Any binder for this site on a plasmid-related protein from Pseudomonadota faces a mixed surface, where aliphatic side chains lie among charged and polar ones across strands, helices and loops. Covering nonpolar groups is generally favorable, but each polar group removed from water needs a new partner. All structures and binding outcomes described here came from computation, and none was measured.

Target sequence: MHGLRRPLRILVGLPQLAELLHHSPDGLRVALRTSQPYALQIRQARVKIGRRVYFRTADIASYLSQAAA

Starting minibinder, 92 residues: GEEEEEIIVMKNISIKEVKEVRKKYGKILKEAAKEILKKNKDPTQEDVVKAAKKILKKLIKKNGKISSKSRKKLYYLIIFNLVIYIEKIKKQ

Modelled complex:
């Protein structure tokens, strides 16, 4: 399954991602530590820049397109 | 091309704003995503940015002048929504 061929360098923060997934920021942090398939996929989108954690928008959009829900 | 070294970090936007832009301009965004995919089945960041700037220019013409800060925010909201539509269409 191919999303965009090269990862887009467009990022979204953890609070924004949590809102999109209907989680609190802390709730999302907890969920992402699980072994659930969606957690694995979202962790693959994660990019750490200094002390801040971001997520590649293209990878999140791919996840959301798959979930369609 | 060759100047794609920058990382675009969408700060000072909310998912509420992303959804509002999608609700308001979804038809334009969806059609632009379709055109991007027609030209290249594996679009790059440059393809998305180029389309977003074009849409932004059209919206500013339609809706009048906006501040530099609001323009940058709208640009990011367009980009985020274009990526969403591209991924949705690719799944079809």
């Amino acid at each position: 399954m191919h999303g965009l061929r090269r990862p887009l360098r467009i990022l979204v923060g953890l609070p924004q991602l949590a809102e999109l997934l209907h989680h609190s920021p802390d709730g999302l942090r907890v969920a992402l530590r699980t072994s659930q398939p969606y957690a694995l996929q979202i962790r693959q989108a994660r990019v750490k820049i200094g002390r801040r954690v971001y997520f590649r928008t293209a990878d999140i959009a791919s996840y959301l397109s798959q979930a369609a829900a | 091309g060759e100047e794609e070294e920058e990382i675009i970090v969408m700060k000072n936007i909310s998912i509420k704003e992303v959804k509002e832009v999608r609700k308001k301009y979804g038809k334009i965004l969806k059609e632009a995503a379709k055109e991007i995919l027609k030209k290249n089945k594996d679009p790059t960041q440059e393809d998305v940015v180029k389309a977003a700037k074009k849409i932004l220019k059209k919206l500013i013409k339609k809706n009048g002048k906006i501040s530099s800060k609001s323009r940058k925010k709208l640009y990011y909201l367009i980009i985020f929504n274009l990526v969403i539509y591209i991924e949705k269409i690719k799944k079809q």

Each design introduced replacements into the reference, meaning the best binder found up to that point. The starting sequence, which could not be placed reliably on the target, served as the first reference.

Design 1 made the replacements K88→H and K91→Q in the binder's third helix, where neither lysine had a known target partner. The predicted binding outlook was neutral. The complex remained uncertain, and reducing the positive charge here brought no evident benefit.

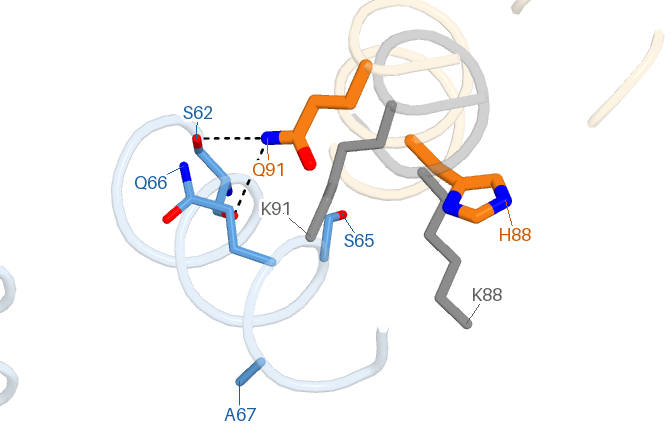
K88→H and K91→Q near target S62, S65, Q66 and A67, with old side chains in gray, new ones in orange and target residues in blue. Throughout, dashed lines are the polar contacts of just the one model drawn; the discussion ignores those that don't recur across predictions.

Design 2 combined I8→Y in the binder's first strand with K90→L in the third helix, both without established contacts. Its predicted binding fell below that of the reference. No dependable pose emerged to show whether the larger ring or the lost charge mattered.

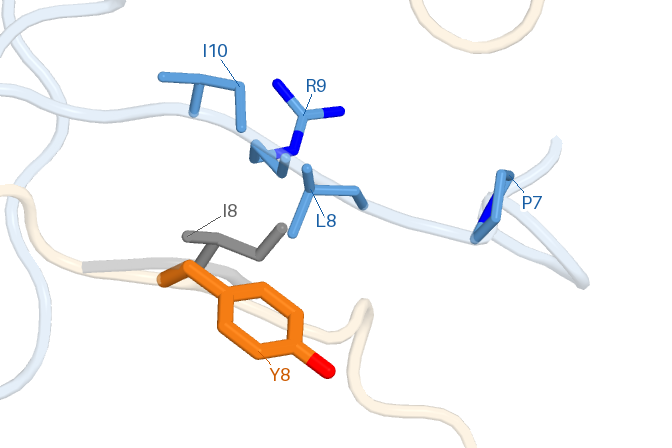
I8→Y with target P7, L8, R9 and I10.

Design 3 tested K91→N alone, at the same unplaced lysine. This variant was predicted to bind about as well as the reference. Like glutamine before it, the neutral amide left the binding mode unresolved.

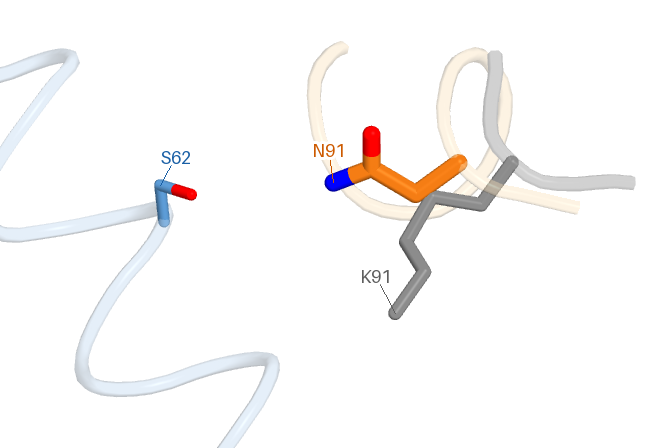
K91→N beside target S62, with the old binder superposed on the new pose.

Design 4 paired E5→D, in the binder's opening loop, with I8→K; neither original residue had an assignable partner. With these replacements, predicted binding got worse. Lysine favors strands less than isoleucine does, which may have contributed, but there were no reliable contacts to explain the result.

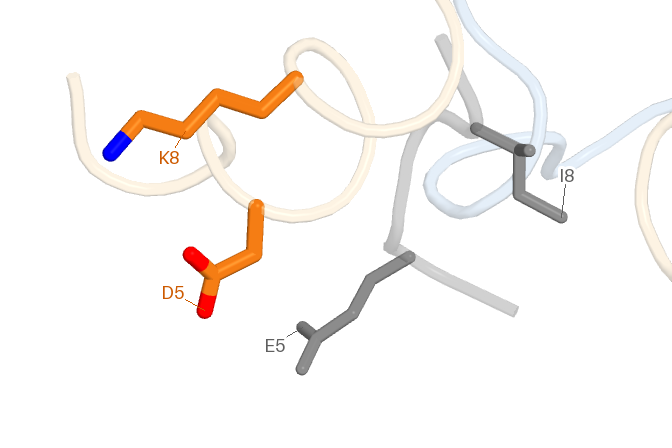
E5→D and I8→K, with the old binder superposed on the new pose and no target residue near enough to draw.

Design 5 carried I7→P and I8→Y in the first strand, plus K91→N, all at positions with undefined contacts. The modelled interaction lost strength against the reference, and the pose stayed uncertain. Proline lacks a backbone NH and may have disturbed the strand, although the tyrosine had also appeared in an earlier unfavorable design.

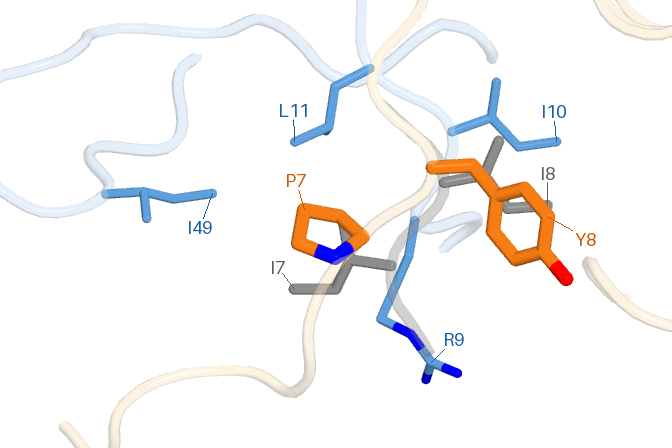
I7→P and I8→Y with target R9, I10, L11 and I49.

Design 6 introduced I15→L in the binder's first helix, where the isoleucine had no identifiable partner. Predicted binding resembled that of the reference. Exchanging one aliphatic isomer for another did not settle the binder onto the target.

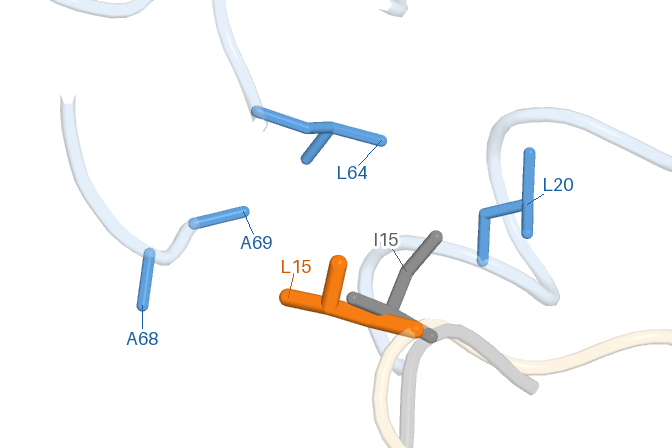
I15→L with target L20, L64, A68 and A69, the old binder superposed on the new pose.

Design 7 made the replacement Q45→W in the binder's second helix, at a glutamine whose contacts were likewise unknown. The computed outlook for binding was negative. The bulky indole produced no credible pose, so the structure offered no explanation.

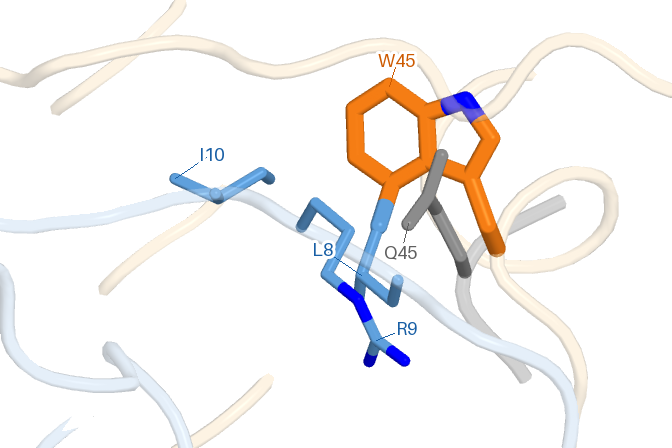
Q45→W with target L8, R9 and I10.

Design 8 joined M10→L, in the loop after the first strand, to Q45→D; neither old side chain had a defined place on the target. Prediction placed it far above the reference, and it became the new reference. A well-defined complex appeared. Binder L10 rested against target I10 and V12 and formed a backbone hydrogen bond with target L11, continuing the pairing of the binder's first strand with the target's strand. Binder D45 lay against target R9 and I10 and hydrogen-bonded to the I10 backbone. Leucine plausibly supplied a nonpolar fit while the carboxylate satisfied an exposed backbone NH, but their contributions could not be separated.

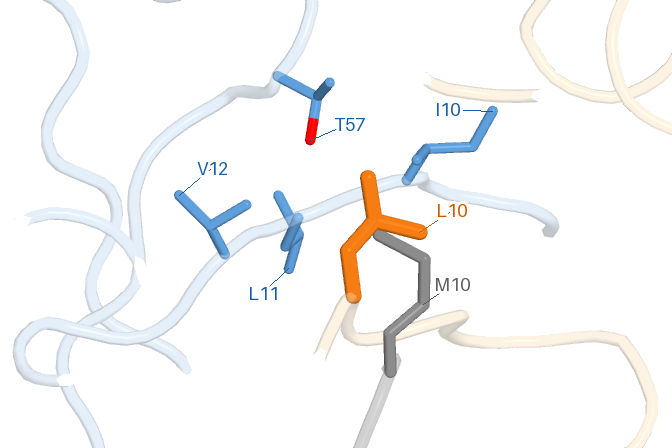
M10→L with target I10, L11, V12 and T57.

Design 9 contained I13→V and K19→R. Binder I13, in a loop, had leaned on target Q16 and hydrogen-bonded to it through its own backbone, whereas K19 in the first helix made no lasting contact. The variant was predicted to bind far worse. V13 lost Q16 and only grazed target E19, R19 stayed clear of the target, and a new salt bridge from binder E46 to target R5 did not compensate. The shorter valine may have failed to seat the loop, though an indirect effect of the arginine was not excluded.

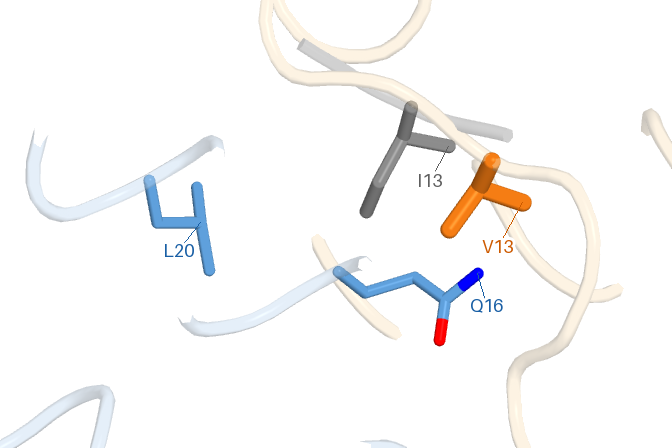
I13→V with target Q16 and L20.

Design 10 combined E6→L, I8→V and E87→L. In the binder's strand, E6 had paired backbone to backbone with target R9, and I8 with R9 and L11 while also contacting target L8. E87, in the third helix, had lain against target A61 and S62. Here predicted binding became far weaker, and the pose shifted. L6 scarcely reached R9, V8 kept its backbone bonds but lost L8, and L87 met target L20 and A61. Binder F80 moved from target T57 to V12 and Q16. The added nonpolar contacts apparently could not make up for a loosened strand and a displaced helix.

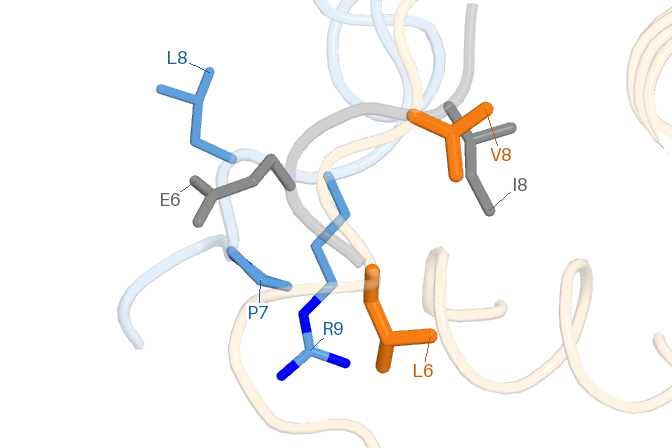
E6→L and I8→V with target P7, L8 and R9.

Design 11 introduced L10→T, D45→I and E87→W. Binder L10 had engaged target I10, L11 and V12, D45 had bonded to the target I10 backbone, and E87 had touched target A61 and S62. The modelled interaction lost much of its strength, and the binder could no longer be placed reliably. Threonine offers less nonpolar surface than leucine, isoleucine has no side-chain acceptor, and tryptophan needs more room, so any of these could have been responsible.

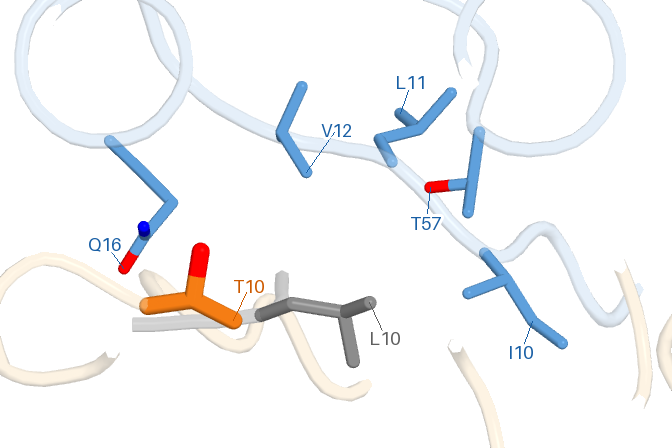
L10→T with target I10, L11, V12, Q16 and T57, the variant superposed on the earlier pose.

Design 12 tested only V49→M, at a second-helix valine that sat against target L8 and I10. Predicted binding trailed that of the reference by a wide margin. M49 retained I10 but not L8. Binder I8 also lost target L8, and binder I13 left target Q16 for L20. This single replacement suggested that the compact valine fitted closely and that a longer, flexible chain pushed neighboring contacts out of position.

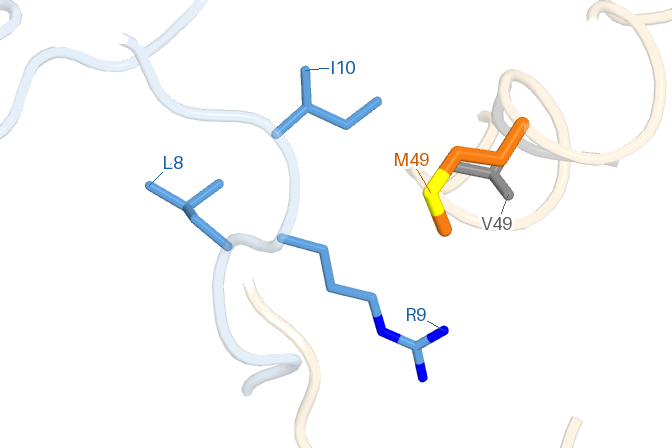
V49→M with target L8, R9 and I10.

Design 13 made the replacement T44→V in the loop before the second helix, where the threonine had no persistent target contact. The predicted outlook was neutral. Valine also stayed off the target, consistent with a position where a hydroxyl could give way to a methyl at little cost.

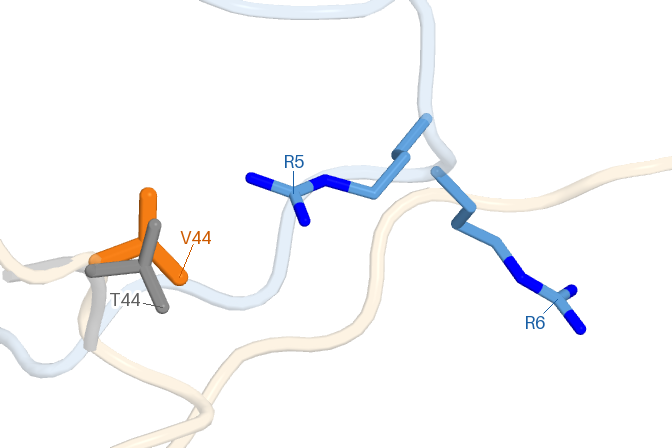
T44→V with target R5 and R6.

Design 14 carried I13→N, D45→L and K91→H. Binder I13 had held target Q16, D45 had contacted target R9 and I10, and K91 had hydrogen-bonded to the side chain and backbone of target S62. Its computed binding lay far below the reference, with no trustworthy pose. For a second time, a nonpolar residue replacing D45 accompanied loss of the defined complex. That fitted a need for the backbone hydrogen bond, although the other replacements could also have caused the decline.

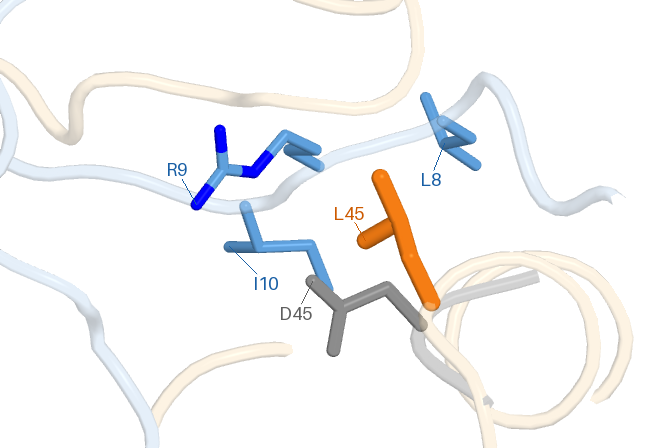
D45→L with target L8, R9 and I10, the variant superposed on the earlier pose.

Design 15 introduced I15→R, where the binder's isoleucine had only brushed target L20 and H22. The variant was predicted to bind better and became the reference. R15 hydrogen-bonded to the backbone of target L20 and lay against H22, although binder I13 no longer leaned on target Q16. Arginine's reach and hydrogen-bond donors probably suited the exposed carbonyls near the end of this target helix, which neither isoleucine nor leucine could satisfy.

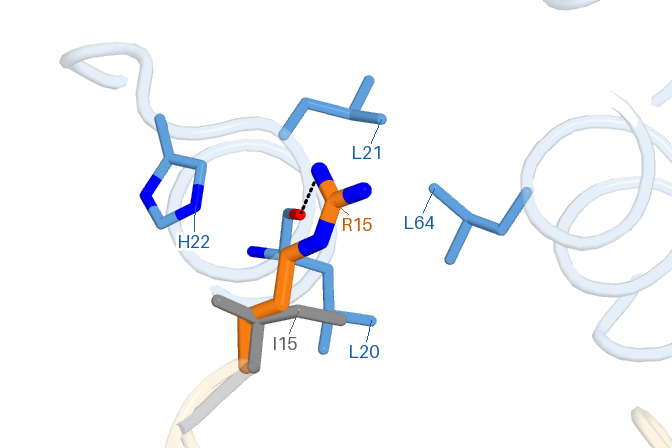
I15→R with target L20, L21, H22 and L64.

Design 16 combined E2→D, I13→L and V83→F. Binder E2 had no regular contact, I13 retained only its backbone bond to target Q16, and V83 in the third helix rested on target T57, A58 and A61. With this combination predicted binding improved, and it was carried forward as the reference. D2 remained free, L13 kept the hydrogen bond and restored packing against Q16, and F83 reached target I10 while keeping T57 and A58. Binder I8 also gained target I10 as binder V48 and I79 lost it, and R15 added a backbone bond to target E19. The ring may have covered I10 more effectively and the leucine may have seated the loop, but neither was tested alone.

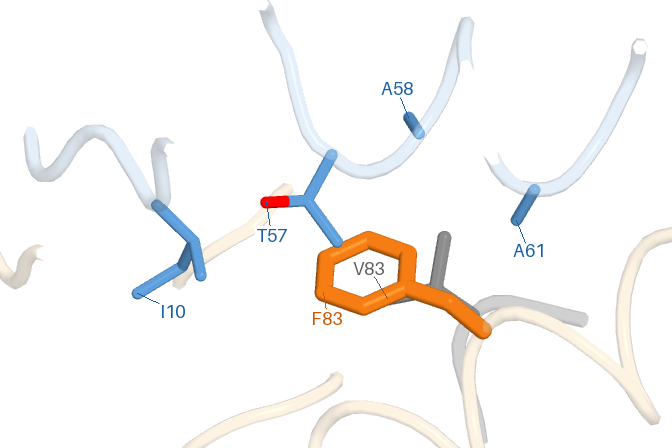
V83→F with target I10, T57, A58 and A61.

Design 17 paired E6→P with L10→E. Binder E6 had formed backbone bonds with target P7 and R9 and touched L8, while binder L10 had contacted target I10 and V12 and bonded to L11. The modelled interaction lost strength against the reference. P6 now lay on target L11, E10 made only glancing contact with target Q16, and binder I7 took over pairing with target R9. The salt bridge from binder E5 to R9 disappeared. The strand seemed to have slipped out of register, plausibly because proline cannot donate a backbone hydrogen bond and glutamate suits a nonpolar patch poorly.

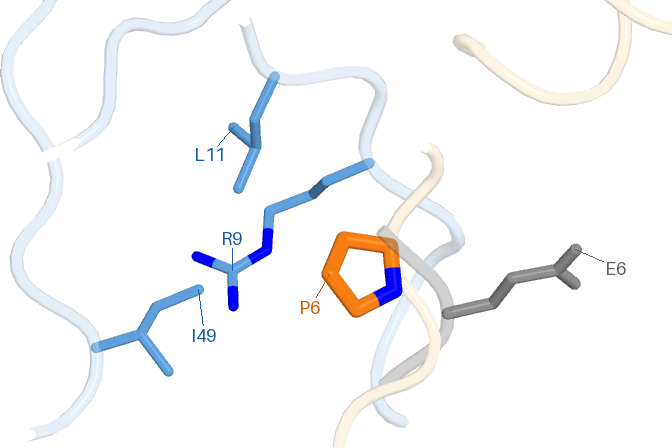
E6→P with target R9, L11 and I49, the old binder superposed on the new pose.

Design 18 made the replacements E4→D, E6→Y and N12→D. Binder E4 had touched target R6, E6 had paired with target P7 and R9, and the backbone of N12 had bonded to target Q16. Predicted binding resembled that of the reference, which was retained. D4 lost its contact, Y6 packed against and hydrogen-bonded to target R6 while still pairing with R9, and D12 kept the Q16 bond. A salt bridge formed between binder R15 and target E19 as that between binder E5 and target R9 was lost, so gains and losses may have cancelled.

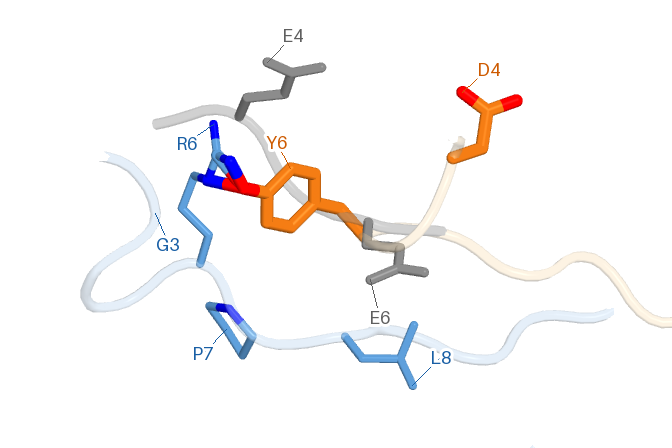
E4→D and E6→Y with target G3, R6, P7 and L8.

The best overall was design 16, carrying E2→D, M10→L, I13→L, I15→R, Q45→D and V83→F. It had a confidently modelled interface and was predicted to bind far better than the starting sequence.

Final sequence: GDEEEEIIVLKNLSRKEVKEVRKKYGKILKEAAKEILKKNKDPTDEDVVKAAKKILKKLIKKNGKISSKSRKKLYYLIIFNLFIYIEKIKKQ

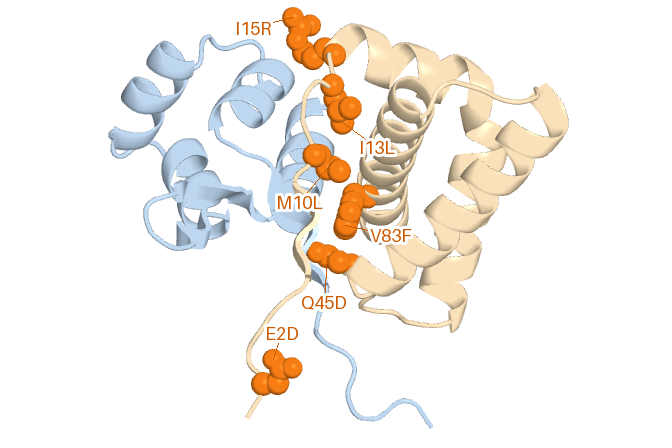
The final complex, with the target in pale blue, the binder in pale orange and side chains differing from the start as orange spheres.

For this target, the predictions favored a binder that pairs with the exposed strand from P7 to L11, using the backbone of binder positions 6, 8 and 10. Target L8, I10 and V12 were best covered by nonpolar side chains of fitting size: binder I8, L10, a compact V49 and an aromatic F83. Beside them, the preferred residue at binder position 45 was aspartate, bonded to the target I10 backbone. Binder E5 and E46 formed salt bridges with target R9 and R5, respectively, though their value was not isolated.

Along the target's helices, the predictions favored leucine at binder position 13 against Q16, and arginine at 15 reaching E19, L20 and H22. Binder F80, F83, I84, E87 and K91 completed the interface over target T57 to Q66. Binder position 44 tolerated valine, and positions 4, 6 and 12 tolerated a joint change that preserved most of the backbone bonding.

The clearest change to avoid was lengthening binder V49 to methionine. The predictions also disfavored tryptophan at 45 and, always in combination with other replacements, aliphatic residues at 45, proline in the pairing strand, substitutes for I8, polar residues at 10 and smaller side chains at 13.